Reading a minibinder interface through its mutants

The target is a glycoside hydrolase family 97 N-terminal domain-containing protein from Flavobacterium anhuiense, possibly just one domain of it.

Target sequence: MNIKFSICLLLVSFFKLNAQSVVKSPDGKLAVSVSVNKGIPQYSVTFNEKTFIEKSPLGLKTNAGDFSSGLALQANSIQNKIDESYQLRNIKKSSVHYTANEAVFSFTKEGRAALDVIFRVSNNNLAFKYKVYPQKETLSCVVQE

Starting binder, 70 residues: MRKFSSDGDPLYVLFVIRFNPEEFKIIFAYQEVYNENGEEEELDYEEFEERVERIRKSLKRYQEKYLPKQ

Modelled complex:
């Protein structure tokens, strides 16, 4: 009597301990990496593959909520190419041609929208800004009369 | 009565910090807070100057590590 030992299920899982997304300048020399480590949003920047801005906190602490911890990074940042030409409004006719890659990194806290961080990365500069979703309301008195 | 202007609606906080890798400097840094109607809002946060200073220190370390010494 032969007893066949069943092989365990082969689970092919592809996972990362930290969600990480990257946005690069159009020429690829500046790279921003965004991650969450144990609920703490972080970023770092390389220039020519050398650390330019060391890993740094990305969140905010505010009176409308604590956006510095307990965050989860949404899968897949929204990424856009920015290619704009415009003329300055002065007596000198000058054109500005601006190219950059934009990435929107969205974070949730307790399953609700909490923080968006918007990076714009051009070949010669880097900027970012925040969009916060207040997590608390001032309690209002709702009385039925 | 509500003391926040936002009732779950997003507030836009422009922590715009711009740096130039060729100059290793912050070009500008400023903050504004507004609602979806473009009206200025009040949001208390104390981290802005610390963020600017952290970036400035990182730029200095990059310059010291990878560029010609003076």
């Amino acid at each position: 009597m032969n007893i066949k030992f069943s092989i365990c299920l082969l689970l092919v899982s592809f996972f990362k301990l930290n969600a990480q997304s990257v946005v690069k300048s159009p020429d690829g020399k500046l790279a921003v990496s965004v991650s969450v480590n144990k609920g703490i949003p972080q970023y770092s920047v390389t220039f020519n593959e050398k650390t330019f801005i060391e890993k740094s906190p990305l969140g905010l602490k505010t009176n409308a909520g604590d956006f510095s911890s307990g965050l989860a990074l949404q899968a897949n940042s929204i990424q856009n190419k920015i290619d704009e030409s415009y003329q300055l409004r002065n007596i000198k006719k000058s054109s500005v041609h601006y190219t950059a890659n934009e990435a929107v990194f969205s974070f949730t806290k307790e399953g609700r929208a909490a923080l968006d961080v918007i990076f714009r990365v051009s070949n010669n500069n880097l900027a970012f800004k925040y969009k916060v979703y207040p997590q608390k309301e001032t309690l209002s008195c709702v009385v039925q009369e | 009565m509500r003391k926040f202007s936002s009732d779950g609606d997003p507030l836009y906080v422009l922590f715009v910090i711009r740096f130039n890798p060729e100059e290793f400097k912050i070009i500008f840094a400023y903050q504004e807070v507004y609602n979806e109607n473009g009206e200025e809002e009040e949001l208390d946060y104390e981290e802005f100057e610390e963020r600017v200073e952290r970036i400035r220190k990182s730029l200095k370390r990059y310059q010291e590590k990878y560029l010609p010494k003076q």

The site combines target strands around F52 and Y130 with the loop from E54 to A64. All structures and outcomes here are computed predictions, untested by experiment. Each mutant is made from, and compared with, the best design so far: the incumbent.

1. Binder loop residue D44 lies against target N63 and hydrogen-bonds with it, partly backbone to backbone. How would you characterise the effect of D44→E? Result: Favourable; predicted binding improves, and the change stays. Glutamate keeps the same contacts, while binder Y62 gains a hydrogen bond to the backbone of target F47 and other contacts come and go. Nothing local explains the gain.

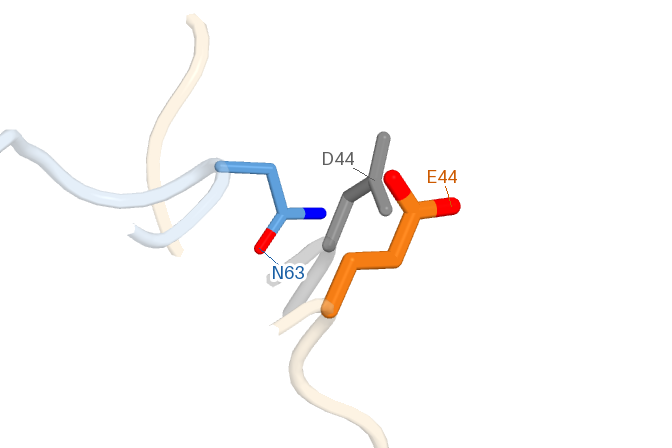
D44→E beside target N63, with the old side chain gray, the new one orange and target residues blue. These views use one predicted model apiece and draw its polar contacts as dashes; the text goes by what most predictions agree on, which may be fewer bonds.

2. On the binder's helix, S58 touches target I53. Does S58→Q help or hurt? Result: It hurts, by prediction. Glutamine also reaches target E54 and hydrogen-bonds to its backbone, so the added contacts leave the loss unexplained.

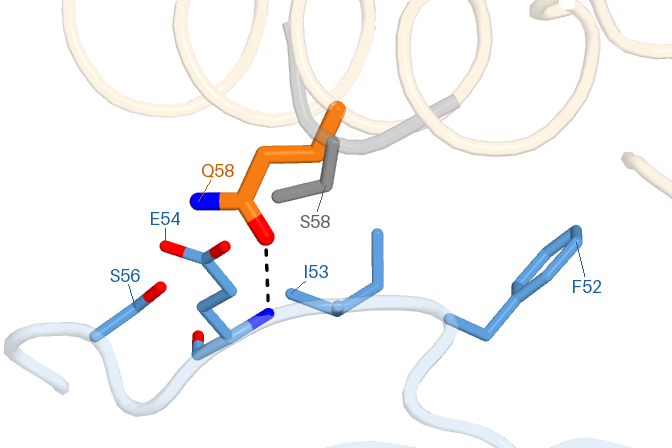
S58→Q with target F52, I53, E54 and S56.

3. Binder loop residue L43 rests against target T62. Does L43→I reduce the hold on the target? Result: Yes, the predicted hold is greatly reduced. Isoleucine leaves T62 and only grazes target N63, and binder E44 loses a hydrogen bond to N63. Branching closer to the backbone may suit this loop poorly.

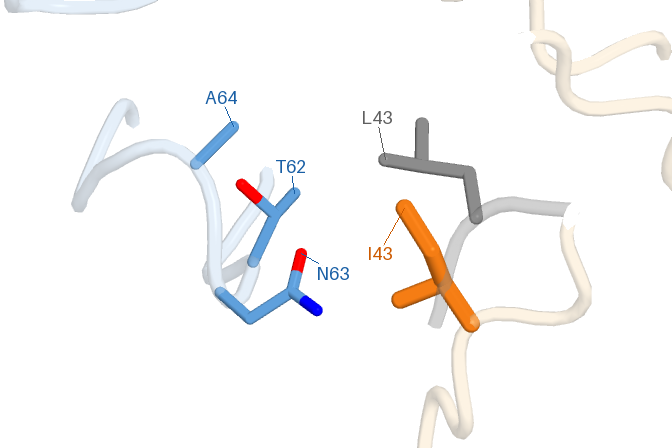
L43→I with target T62, N63 and A64.

4. Binder loop residues E39 and E41 have no lasting target contact, while helix residue L59 touches target F52. Does E39→N + E41→I + L59→A leave the target bound more firmly? Result: No, far less firmly in the model. Alanine still meets F52 and the loop positions remain unengaged, but binder F15 loses target L60. We cannot assign blame among simultaneous changes.

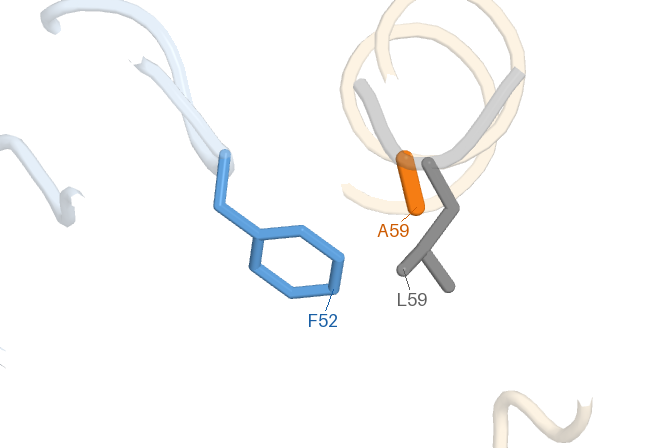
L59→A beside target F52.

5. In the binder's first strand, I17 shares a backbone hydrogen bond with target L126. With I17→V, does the binder become less sticky? Result: Yes, it is predicted to be less sticky. That bond disappears, and valine merely brushes target L126 and A127. The larger side chain may help keep the strands aligned.

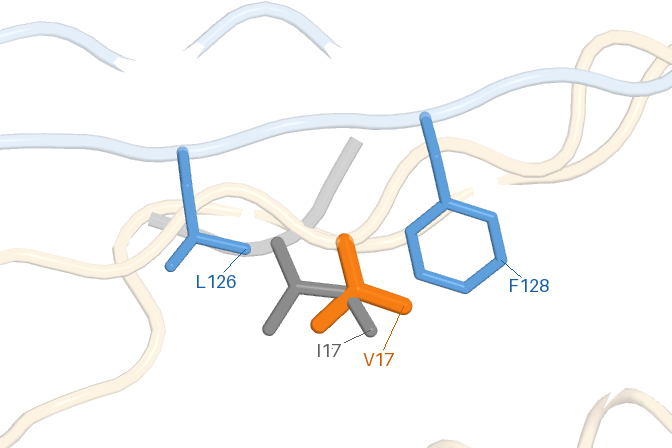
I17→V with target L126 and F128.

6. Binder loop residue P21 touches target F47, E42 has no stable contact, and S58 touches target I53. Would you rate P21→L + E42→Y + S58→Q positive, negative or null for affinity? Result: Positive, as predicted, and all three changes carry forward. Leucine nestles among target L30, F47 and F52, glutamine hydrogen-bonds to target E54, and tyrosine stays unengaged. Filling that hydrophobic patch is a plausible reason, especially as S58→Q lost alone, but no mutant isolates P21→L.

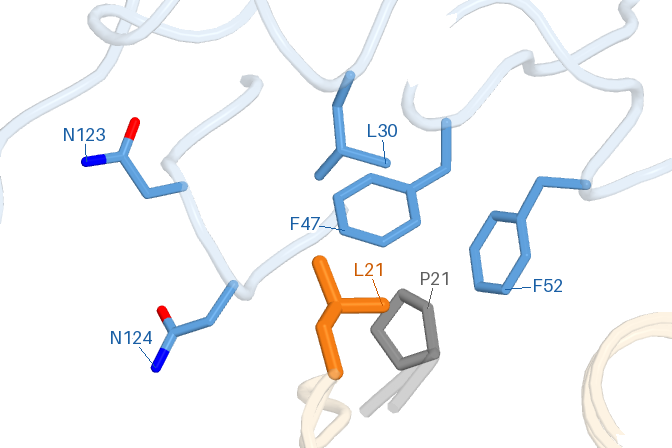
P21→L with target L30, F47, F52, N123 and N124.

7. Binder helix residue E47 lies against target L60 and hydrogen-bonds to the backbone of target K61. What is the effect of E47→D? Result: Strongly unfavourable; predicted binding suffers badly. Aspartate keeps no lasting target contact. It has the same charge but is one methylene shorter, so reach is probably what matters.

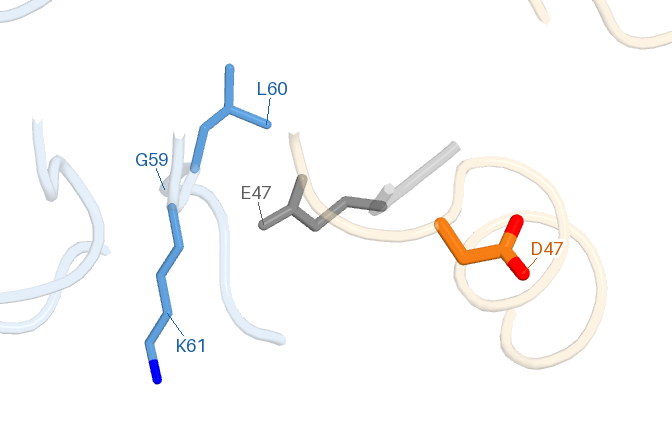
E47→D with target G59, L60 and K61.

8. Binder strand residue Y12 leans on target K129 and K131. Does Y12→E help or hurt? Result: The model says it hurts. Glutamate forms a salt bridge with K129 but gives up the packing, and binder I17 loses its backbone bond. A broad ring against the lysines' hydrocarbon stems seems worth more than a charge pair.

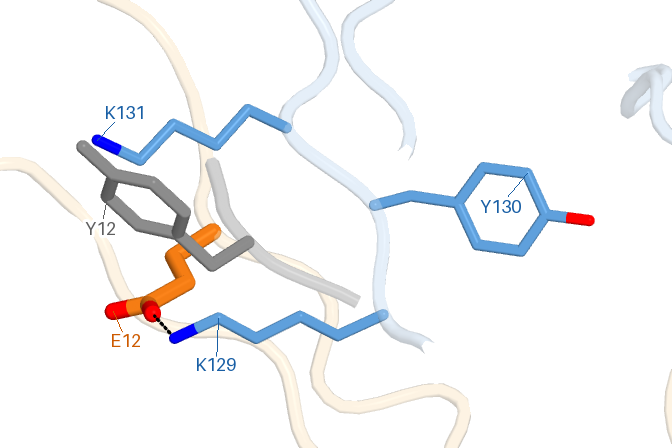
Y12→E with target K129, Y130 and K131.

9. From the binder's second strand, Y34 hydrogen-bonds to target K129. Does Y34→Q loosen the hold? Result: Yes, the computed hold is reduced. Glutamine can form hydrogen bonds, yet finds no regular target partner here. Tyrosine's longer, stiffer side chain probably positions its hydroxyl better.

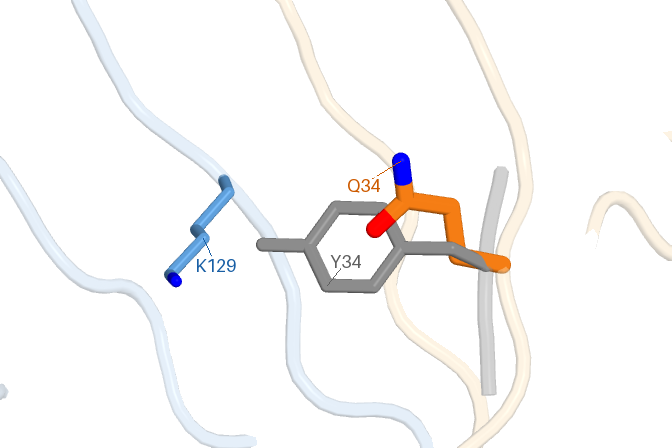
Y34→Q beside target K129.

10. Binder L21 sits among target L30, F47 and F52. Is the target bound more firmly with L21→F? Result: No, less firmly in the prediction. The ring keeps those neighbours and adds target N124, but binder F19 loses target L30 and binder I17 loses its backbone bond. The extra bulk may disturb the adjoining strand.

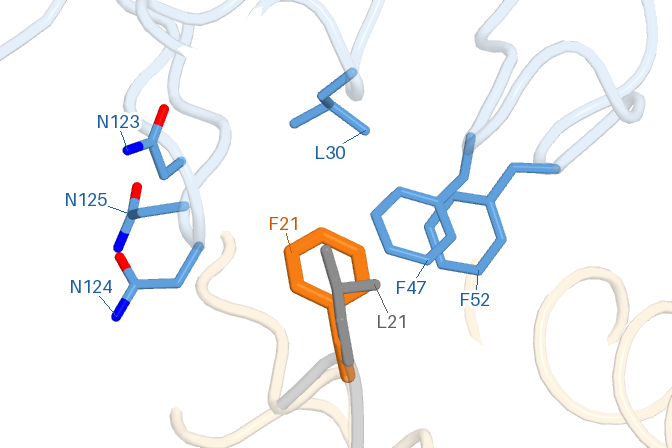
L21→F with target L30, F47, F52, N123, N124 and N125.

11. Binder loop residue S5 skims target T138. On the helix, Q58 touches target I53 and hydrogen-bonds to target E54, while Y62 contacts target F47, K50, T51 and F52, bonding to F47's backbone. Does S5→I + Q58→R + Y62→W make the binder less sticky? Result: Yes, less sticky, as modelled. Isoleucine gains packing with target P134 and S140 and a backbone bond with T138, and arginine forms a salt bridge with E54. Tryptophan, lacking the hydroxyl, loses the F47 bond and the T51 contact. That may outweigh the gains, though these changes are not separated.

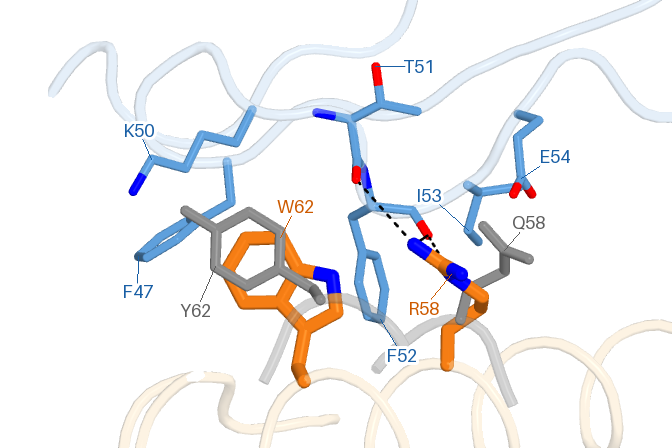
Y62→W and Q58→R with target F47, K50, T51, F52, I53 and E54.

12. Binder L59 still rests against target F52. How would you rate L59→A on its own? Result: Positive for predicted affinity, and the change is kept. Alanine retains F52, and binder R51 gains target F128. A small, helix-friendly residue may let the helix settle better. This casts suspicion on the loop changes in mutant 4, although the incumbent then was different.

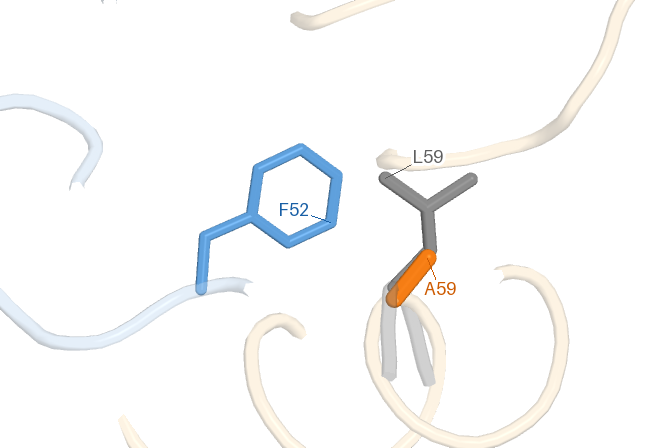
L59→A next to target F52.

13. Binder L21 now contacts target L30, F47, F52 and N124. How would you characterise L21→E? Result: Very unfavourable; computed binding suffers greatly. Glutamate abandons the patch and only grazes target K29. The whole binder shifts, with its V13 and F15 both losing target L60. Burying a charge among these hydrophobic residues is probably too costly.

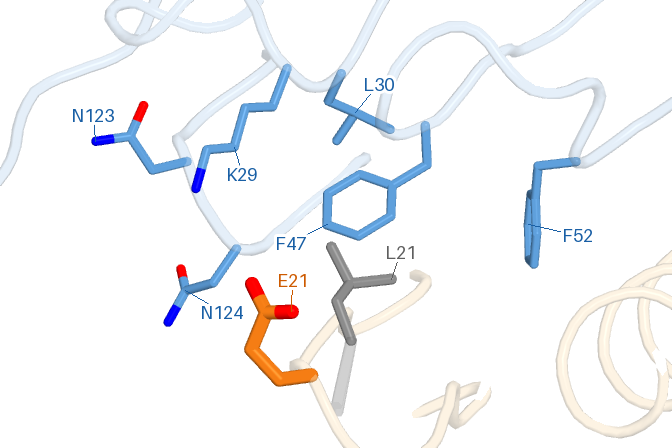
L21→E with target K29, L30, F47, F52, N123 and N124.

14. Binder V16 lightly brushes target N125, L126 and A127, I17 bonds to target L126's backbone, and L43 touches target T62. Does V16→L + I17→V + L43→I help or hurt? Result: It is predicted to hurt badly. The binder shifts, L16 and V17 make only glancing contact, and the bond at position 17 goes, although I43 keeps T62. Both I17→V and L43→I lost alone earlier, so we cannot judge V16→L.

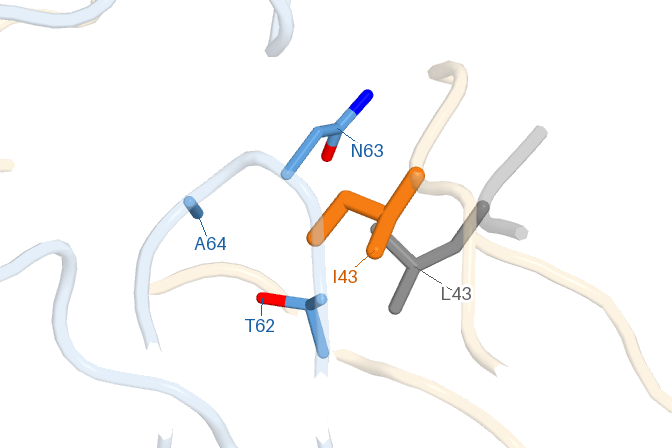
L43→I alongside target T62, N63 and A64.

15. Binder strand residue F15 fits against target L60, F128 and Y130, sharing a backbone hydrogen bond with F128. Does F15→W reduce the hold? Result: Yes, the modelled hold is much reduced. Tryptophan keeps those contacts, but binder V13 loses target L60, and binder R51 loses both F128 and its hydrogen bond to Y130. The larger ring probably crowds its neighbours.

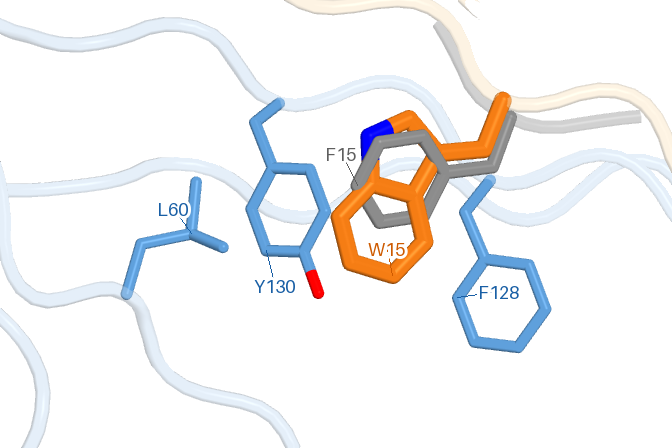
F15→W with target L60, F128 and Y130.

16. Binder E47 still touches target L60 and bonds to target K61's backbone. With alanine now at binder position 59, does E47→D leave the target bound more firmly? Result: No, far less firmly by prediction. Aspartate again has no lasting contact, supporting the inference that it is too short.

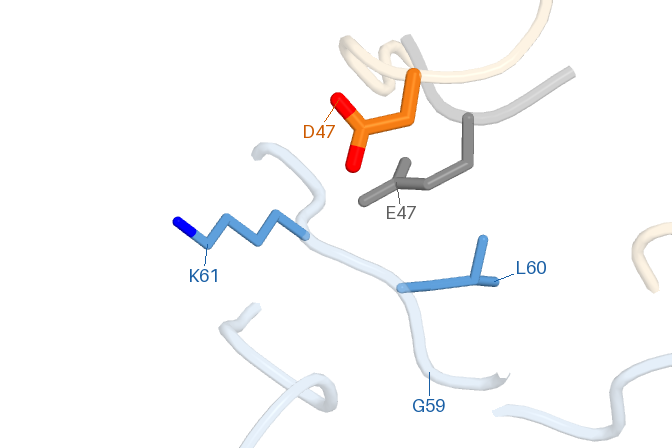
E47→D near target G59, L60 and K61.

The best design is mutant 12, carrying P21→L + E42→Y + D44→E + S58→Q + L59→A. It is predicted to bind far better than the start, and its interface is modelled with confidence.

Final sequence: MRKFSSDGDPLYVLFVIRFNLEEFKIIFAYQEVYNENGEEEYLEYEEFEERVERIRKQAKRYQEKYLPKQ

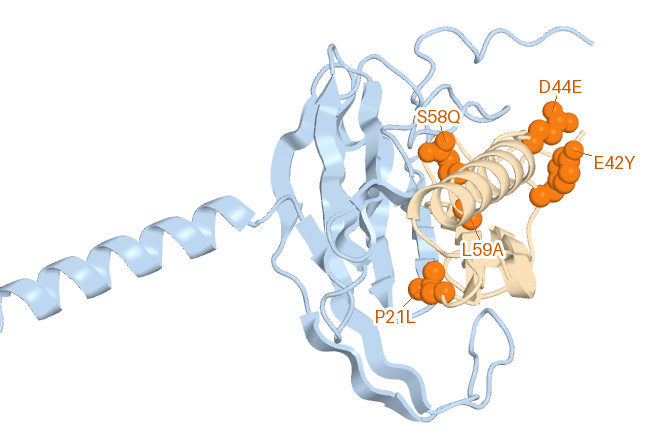
The whole final complex, target pale blue and binder pale orange, with side chains that differ from the start as orange spheres.

So what does this target want? The predictions favour a binder strand paired with the target's backbone through L11, V13, F15, I17 and F19. Along it they prefer tyrosine at 12 against the target's lysines, phenylalanine at 15 and isoleucine at 17, with nearby Y34 also preferred to glutamine. The target's L30, F47 and F52 patch suits a medium-sized hydrophobic residue, leucine, at binder position 21.

Facing the target's loop, the predictions favour binder L43, E44 and the full reach of E47. On the helix, alanine is preferred at 59, while R51, R54, Q58, R61 and Y62 supply polar contacts whose individual worth is not established. They argue against charge at 21, bigger rings at 15 or 21, shorter side chains at 17 or 47, isoleucine at 43, and trading Y12's packing for a salt bridge.